User: The target is profilin, an actin-binding protein, from a flowering plant: MSWQTYVDEHLLCDIDGQRLTAAAILGHDGAVWAQSDAFPQVKPEEISAIMNDFSEPGSLAPTGLPRRYKIHGYPSFSFKPSPGLTHITGPGGVTIKKTNLSIIIGIYDEPMTPGQCNMVVERLGDYLVEQGF
The starting binder is a nanobody: QVQLVESGGGLVQAGGSLRLSCAASGLKGRIIFNGWFRQAPGKEREFVAAIYGNGSPTYADSVKGRFTISRDNSKNTQYLQMNSLKPEDTAVYYCAALVPSEELPHVPTVYWGQGTQVTVSS

Structure prediction before any mutation:
Amino acid sequence: MSWQTYVDEHLLCDIDGQRLTAAAILGHDGAVWAQSDAFPQVKPEEISAIMNDFSEPGSLAPTGLPRRYKIHGYPSFSFKPSPGLTHITGPGGVTIKKTNLSIIIGIYDEPMTPGQCNMVVERLGDYLVEQGF
Amino acid sequence: QVQLVESGGGLVQAGGSLRLSCAASGLKGRIIFNGWFRQAPGKEREFVAAIYGNGSPTYADSVKGRFTISRDNSKNTQYLQMNSLKPEDTAVYYCAALVPSEELPHVPTVYWGQGTQVTVSS
């Protein structure tokens, strides 16, 4: 299975009539493994800031009000729109899930809910972790 | 044709060290990551360590501080230095590389080595 198939079929899939606006799978170094056509460009320093917040929670607080949680030992962020991340999140929100080798980013707009976005991103994250990625 | 060949496995007593090597041939394009995974009998394959194209390493919690991954780009070879080995480290170790596909360069593909056995006795 290609990494693009994870994005196209498992992230951009239909969930109760809704789907993510954009999605990507990146390495921890910010290299793109796969992304949707509409996925915004994320600068290297933005990736570093995200990775740093996974290690030292709170460093992204000036950019928004992230909800942080850990599922099966792997951290995730969930954001509502904020001035600091508007070019990434848009008016809806984003979920970022860290795995052993990657970060999975799902971006949604209303009427998709934060919970639906979390479910899609976390489901792929759990699968990749089971595969060792 | 991409090939990855592991070497350096063997039998070692607990507390000992081994250095695994993974020589790559046939690689075209930029390596996204090199990595090591392991599989013990009756268990699923698990992540051990990886090094990205920019040289940044990442490790599984169970090996942090004991294992070190490195890469020699001039030889297309990656290494896993394994120190303070424990019986729990016993497994077949597989090297891996994520690289752009030759036919579809925008579609990265993972290549796997054949595996090398590491056995740590008490």
């Amino acid at each position: 299975m290609s990494w693009q198939t994870y994005v196209d079929e498992h992230l951009l899939c239909d969930i109760d009539g809704q789907r993510l606006t954009a999605a990507a799978i990146l390495g921890h170094d910010g290299a793109v493994w796969a992304q949707s056509d509409a996925f915004p460009q994320v600068k290297p320093e933005e990736i570093s800031a995200i990775m740093n917040d996974f290690s030292e929670p709170g460093s992204l607080a000036p950019t928004g009000l992230p909800r942080r949680y850990k599922i099966h030992g792997y951290p995730s962020f969930s954001f509502k729109p904020s001035p600091g991340l508007t070019h990434i999140t848009g008016p809806g929100g984003v979920t970022i899930k860290k795995t052993n080798l990657s970060i999975i980013i799902g971006i949604y707009d209303e009427p998709m809910t934060p919970g639906q976005c979390n479910m899609v991103v976390e489901r792929l994250g759990d699968y990749l972790v089971e595969q060792g990625f | 044709q991409v090939q990855l060949v592991e070497s350096g496995g063997g039998l070692v007593q607990a507390g000992g060290s081994l250095r695994l090597s993974c020589a790559a041939s046939g690689l075209k394009g930029r390596i996204i990551f090199n990595g090591w995974f392991r599989q013990a009998p009756g268990k699923e394959r698990e992540f051990v360590a990886a090094i990205y194209g920019n040289g940044s390493p990442t490790y599984a919690d169970s090996v942090k501080g004991r294992f070190t991954i490195s890469r020699d780009n001039s030889k297309n070879t990656q290494y896993l230095q394994m120190n303070s080995l424990k019986p729990e480290d016993t497994a077949v170790y597989y090297c891996a590389a994520l690289v752009p596909s030759e036919e579809l360069p925008h579609v990265p593909t993972v290549y796997w080595g054949q595996g090398t056995q590491v056995t740590v006795s008490s």
How does it sit?

Expert: All structures and binding changes here are computed, not measured in the lab. Numbering is sequential along each chain, with no antibody scheme.

The binder covers the target's W3, W33, L101 and F133. In CDR1, I32 and F33 lie against target W33, and F33 also reaches L101 and F133. In CDR2, Y52 rests on target H28, D29 and L101 and hydrogen-bonds to the L101 backbone. From CDR3, L98 meets target W3 and W33, P108 meets W33, and V110 meets W3 and F133. Framework F37 covers target G132 and F133, and F47 covers N100, L101 and G132.

User: If we make Y52K in the binder, do we lose affinity?

Expert: Yes, predicted affinity falls sharply. The mutant has no reliable pose, so its contacts are unknown. A flexible, charged lysine probably cannot replace the ring lying on target H28, D29 and L101, even with acidic D29 nearby. The starting design remains the running best.

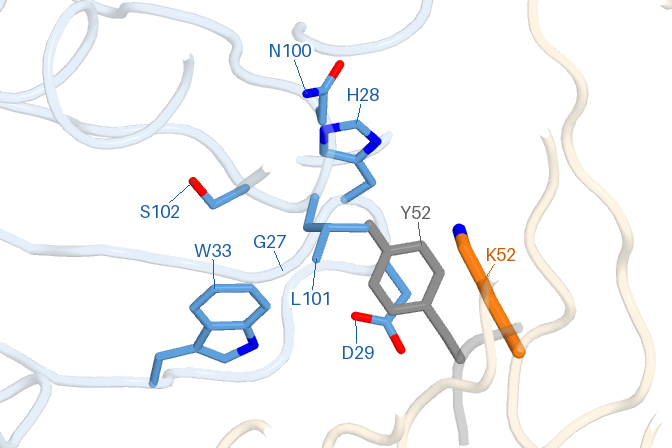
Y52K near target H28, D29 and L101, with the old side chain gray, the new one orange and target residues blue. Throughout, dashed lines are the polar contacts of just the one model drawn; the discussion ignores those that don't recur across predictions.

User: Does F33L reduce the binder's affinity for the target?

Expert: No, predicted affinity seems to increase. This CDR1 leucine keeps target W33 and L101 but gives up F133, which binder L98 now reaches. Binder Y52 trades packing on L101 for G27, P108 leaves target W33, and the V99 backbone gains a hydrogen bond to target W3. A smaller hydrophobic side chain may let the loops settle better. F33L enters the running best.

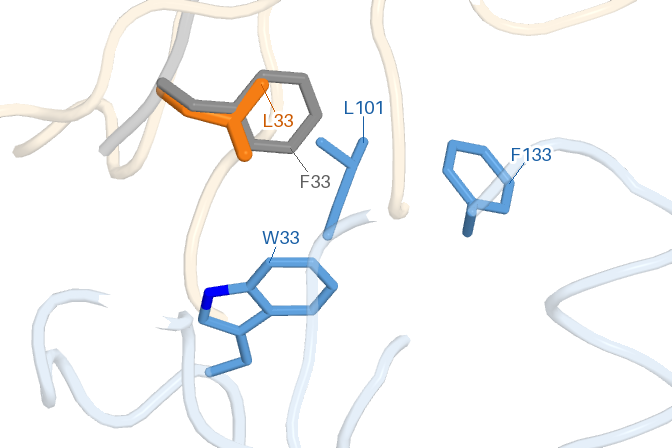
F33L with target W33, L101 and F133.

User: Should I expect N54T+P100G to leave binding intact, or change it?

Expert: Change it, much for the worse, by prediction. In CDR2, T54 sits more firmly on target D29 than asparagine does. In CDR3, P100 grazes target V32 and W33, while glycine makes no lasting contact. Hydrogen bonds from binder V99 to target W3, and from binder S101 to the W3 and Q4 backbone, disappear. Glycine may loosen the loop, but neither replacement is tested alone, and neither is kept.

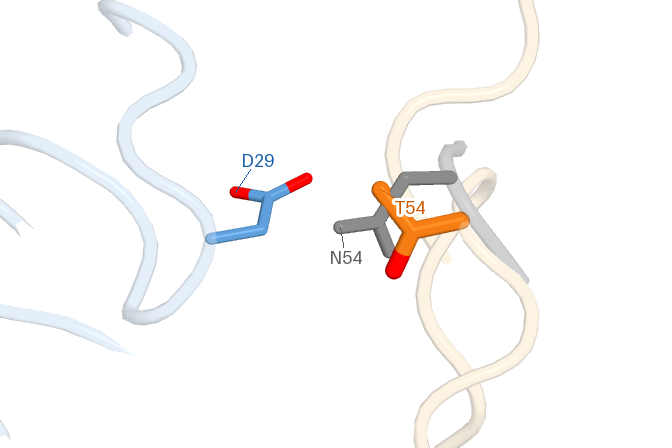
N54T beside target D29.

User: Sort L98E into one of three bins: stronger binder, weaker binder, or no change.

Expert: A much weaker binder, as modelled. L98 in CDR3 nestles against target W3, W33 and F133, and with glutamate no convincing pose emerges. Burying a negative charge among aromatic rings is probably too costly. Leucine stays.

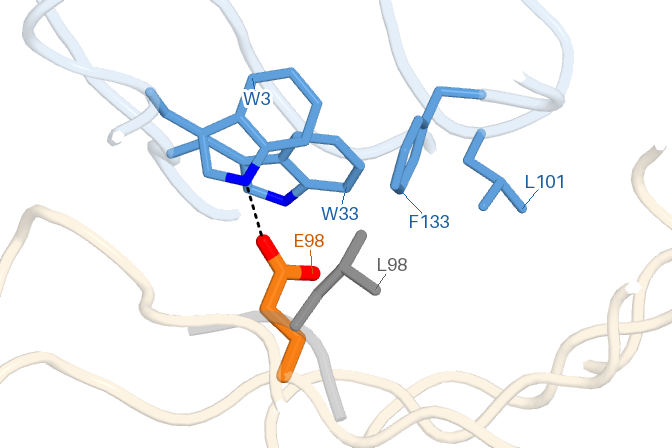
L98E with target W3, W33, L101 and F133.

User: If we make T109I, do we lose affinity?

Expert: Yes, computed affinity falls steeply. T109 in CDR3 lies against target S2 and W3 and makes backbone-mediated hydrogen bonds with M1 and W3. Isoleucine holds no stable contact. Binder P108 gains target W3 and W33, but L98 loses F133, and binder V99 and S101 lose their bonds to W3. This arrangement of the loop seems to depend on threonine, so the mutant is dropped.

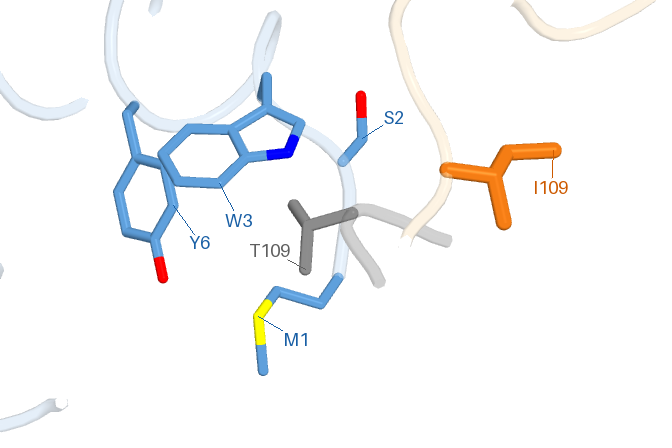
T109I beside target M1, S2, W3 and Y6.

User: Does P108A+V110T reduce affinity?

Expert: No, it seems to increase in the prediction. P108 only brushes target M1, whereas A108 lies against W3 and W33 and forms backbone-to-backbone hydrogen bonds with both. V110 touches target F133, whereas T110 bonds to W3 and, backbone to backbone, to M1. Binder A50, V107 and W112 gain target L101, Q4 and F133, respectively. Binder I32 loses its packing on W33, L98 loses F133, and V99 loses its bond to W3.

Alanine has the backbone NH that proline lacks, and threonine adds a hydroxyl, so both could help CDR3 settle in a new position. Their shares cannot be separated, and both join F33L in the running best.

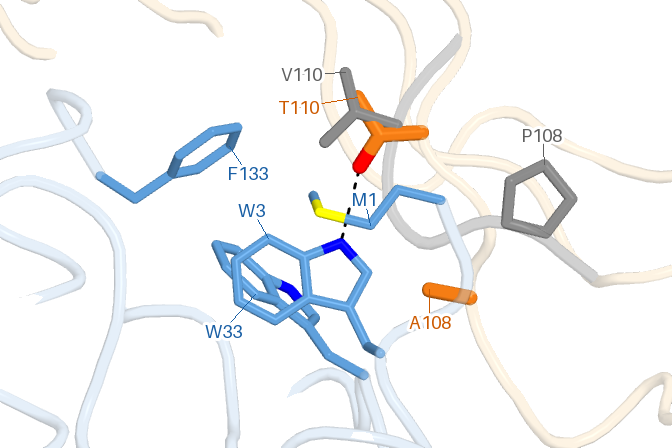
P108A+V110T with target M1, W3, W33 and F133, the old binder laid onto the new pose.

User: Should I expect Y52K+T110L to leave binding intact, or change it?

Expert: Expect a large change for the worse. Y52 spans target G27, H28, D29 and L101, but lysine keeps only H28 and loses the hydrogen bond. L110 touches target F133 in place of threonine's bonds to M1 and W3. Binder L33 loses L101 and A108 loses W3, although H106 gains a backbone bond with target Q35. Y52K alone is harmful in the starting design, so the cost of T110L is uncertain. Neither is kept.

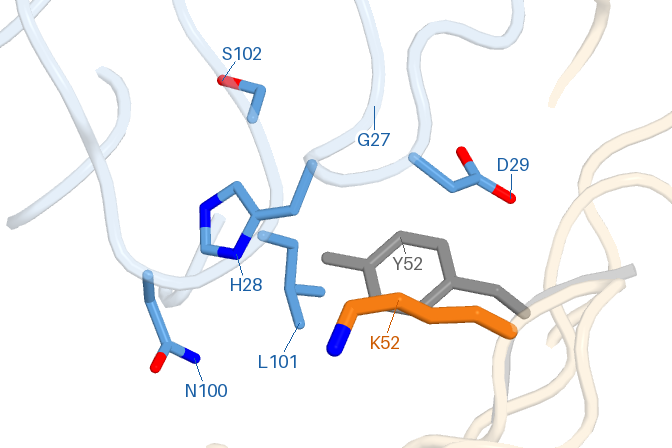
Y52K with target G27, H28, D29 and L101.

User: Which bin for A50P+L98Q: stronger, weaker or no change?

Expert: Far weaker, by prediction. Binder A50 in CDR2 touches target L101, and L98 touches W3 and W33, but the mutant cannot be placed with confidence. Proline could distort the strand, and glutamine brings a polar amide to an aromatic patch. Either might be responsible, and both are dropped.

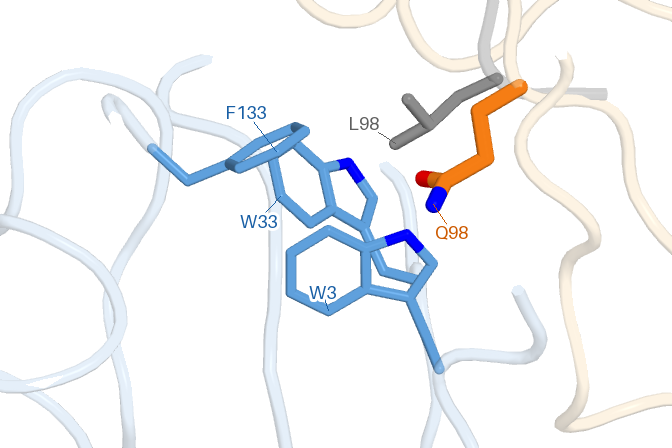
L98Q near target W3, W33 and F133, laid onto the earlier design's pose.

User: If we make L33D+Y52E, do we lose affinity?

Expert: Yes, predicted affinity falls a long way. Binder L33 covers target W33 and L101, and Y52 covers G27 to D29 and L101. With the two acids, no trustworthy pose is found. Both put charge against nonpolar surface, and E52 may also repel target D29, though their effects are not separated. The running best stands.

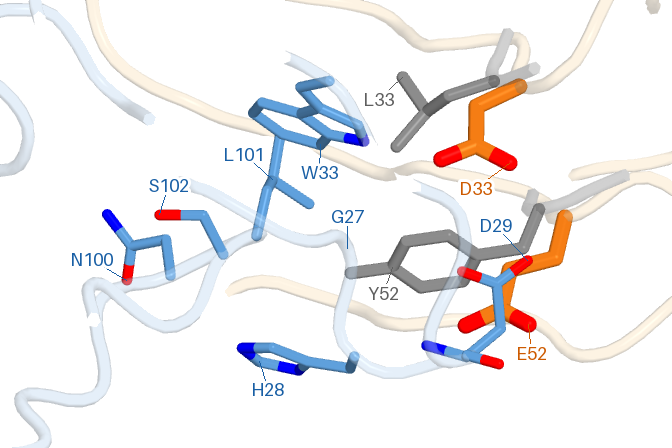
L33D+Y52E near target H28, D29, W33 and L101, laid onto the earlier design's pose.

User: Does N54S reduce affinity?

Expert: No, modelled affinity seems steady. Asparagine and serine both just skim target D29, so this edge position probably contributes little. N54 stays.

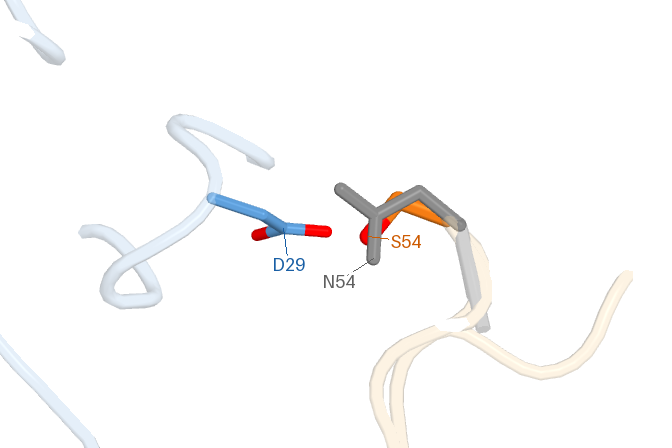
N54S beside target D29.

User: Should I expect G53S+V107E to leave binding intact, or change it?

Expert: Leave it about intact, by prediction. In CDR2, serine grazes target D29 as glycine does, and in CDR3, glutamate rests on target Q4 as valine does. Binder L33 loses L101 and A108 loses its packing on W3, at little apparent cost. Position 107 may be exposed enough to carry a charge. The running best is unchanged.

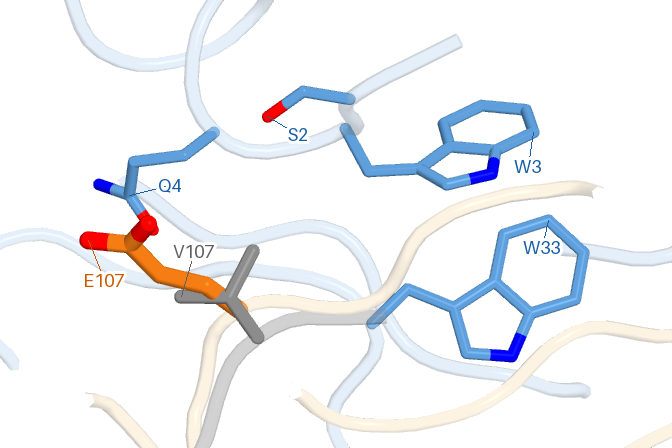
V107E with target S2, W3, Q4 and W33.

User: And V107R+T109I: stronger, weaker or no change?

Expert: No real change is predicted. Arginine also rests on target Q4, so position 107 seems to accept either charge. Binder A108 again loses its packing on W3. T109I is very costly before P108A+V110T, but now threonine and isoleucine alike only brush target M1, S2 and W3. With binder 108 and 110 supplying the hydrogen bonds, 109 probably matters less, though a compensating effect of arginine cannot be excluded. Neither is carried forward.

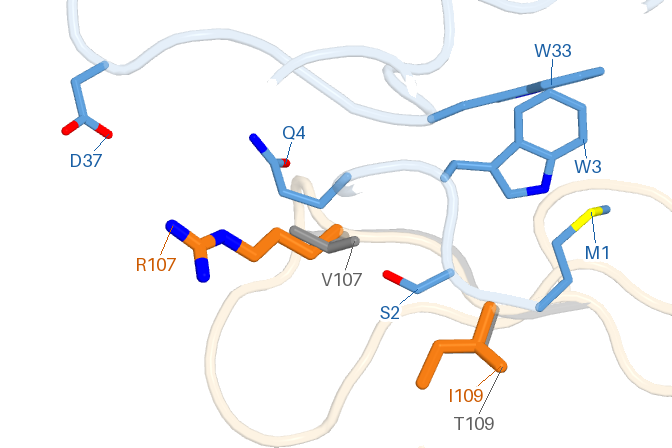
V107R+T109I with target M1, S2, W3 and Q4.

User: If we make L98Y, do we lose affinity?

Expert: Yes, computed affinity drops heavily. Tyrosine keeps target W3 but exchanges W33 for F133, while binder A50 loses L101 and A108 loses its packing on W3. Taken with the glutamate and glutamine mutants, this suggests a site that needs a nonpolar side chain of about leucine's size. L98 stays.

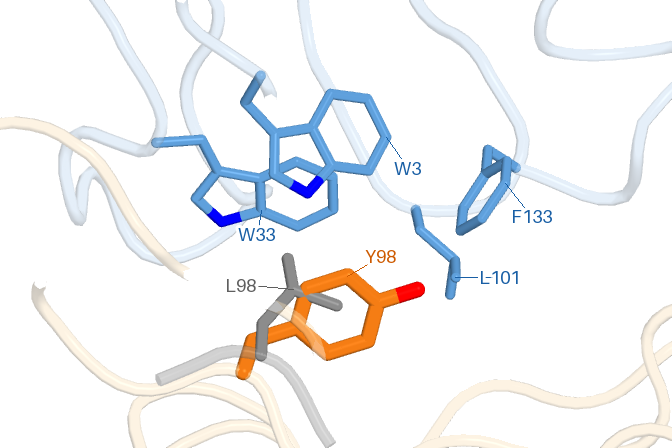
L98Y with target W3, W33, L101 and F133.

User: Does L33R reduce affinity?

Expert: Yes, predicted affinity seems to decrease greatly. Leucine's contacts with target W33 and L101 give way to a complex with no dependable pose. Both designs with a charge at binder 33 fare badly, which suggests a spot too buried for one. L33 stays.

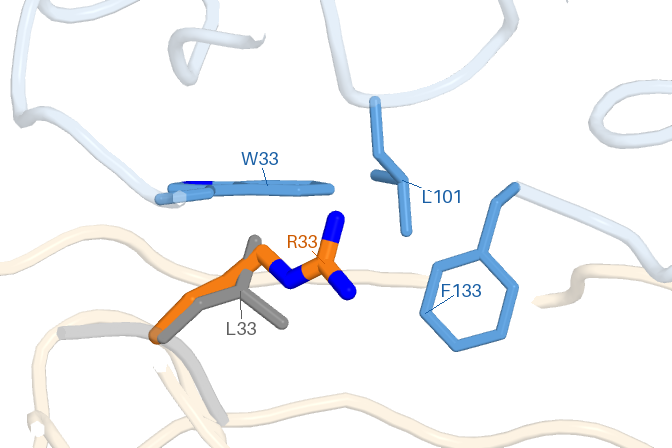
L33R near target W33, L101 and F133, laid onto the earlier design's pose.

User: Should I expect A50Y to leave binding intact, or change it?

Expert: Expect it to get much worse. Alanine's methyl group touches target L101, and the tyrosine mutant finds no credible pose. There is probably no room for a ring where binder F47 and Y52 also meet L101. Alanine stays.

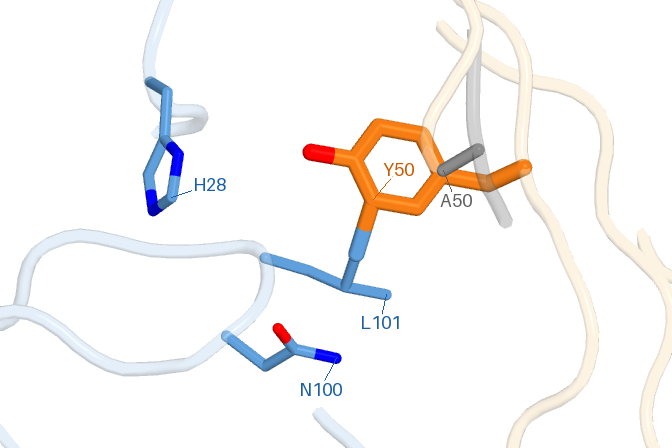
A50Y with target H28, N100 and L101.

User: Sort I32F: stronger, weaker or no change.

Expert: A stronger binder, as modelled. In the running best, I32 of CDR1 only grazes target A31, V32 and W33. Phenylalanine sits properly against W33, and binder N54 now settles on target D29. The larger, flat ring plausibly closes a gap beside the tryptophan. I32F is carried forward.

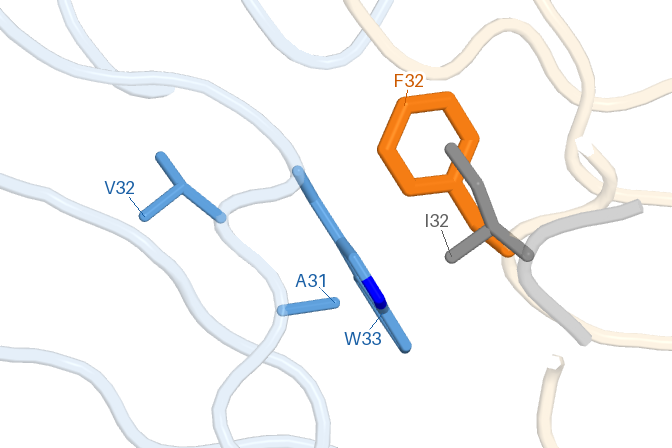
I32F with target A31, V32 and W33.

User: Which design is best overall, and what does this target want?

Expert: The best carries I32F+F33L+P108A+V110T, has a confidently modelled interface, and is predicted to bind far better than the start: QVQLVESGGGLVQAGGSLRLSCAASGLKGRIFLNGWFRQAPGKEREFVAAIYGNGSPTYADSVKGRFTISRDNSKNTQYLQMNSLKPEDTAVYYCAALVPSEELPHVATTYWGQGTQVTVSS

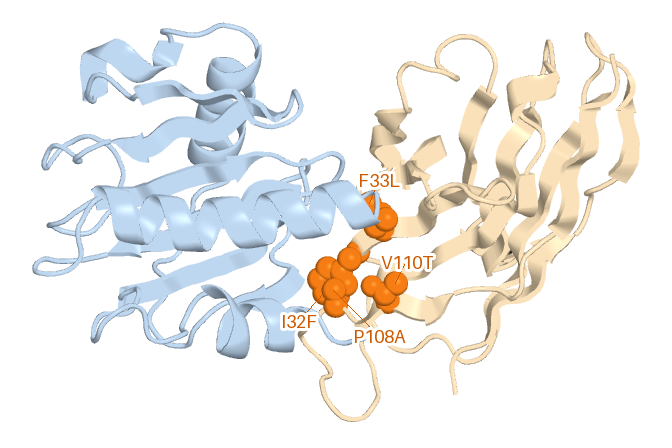
The whole final complex, target pale blue and binder pale orange, with side chains that differ from the start as orange spheres.

The predictions favor well-fitted hydrophobic cover for target W3, W33, L101 and F133. That means an aromatic ring at binder 32, leucine at 33 and 98, and a small residue at 50. Framework F37, F47 and W112 complete the cover, though they are never varied. Tyrosine is favored at binder 52, where it lies along target G27 to D29 and bonds to the L101 backbone. In CDR3, the favored pairing is A108, bonding through its backbone to target W3 and W33, with T110, bonding to M1 and W3.

Binder 53, 54 and 107 look more tolerant, while 109 seems to depend on the surrounding loop. The predictions argue against charge at 33, 52 or 98 and against bulky rings at 50 or 98, and they suggest caution with proline at 50 or glycine at 100.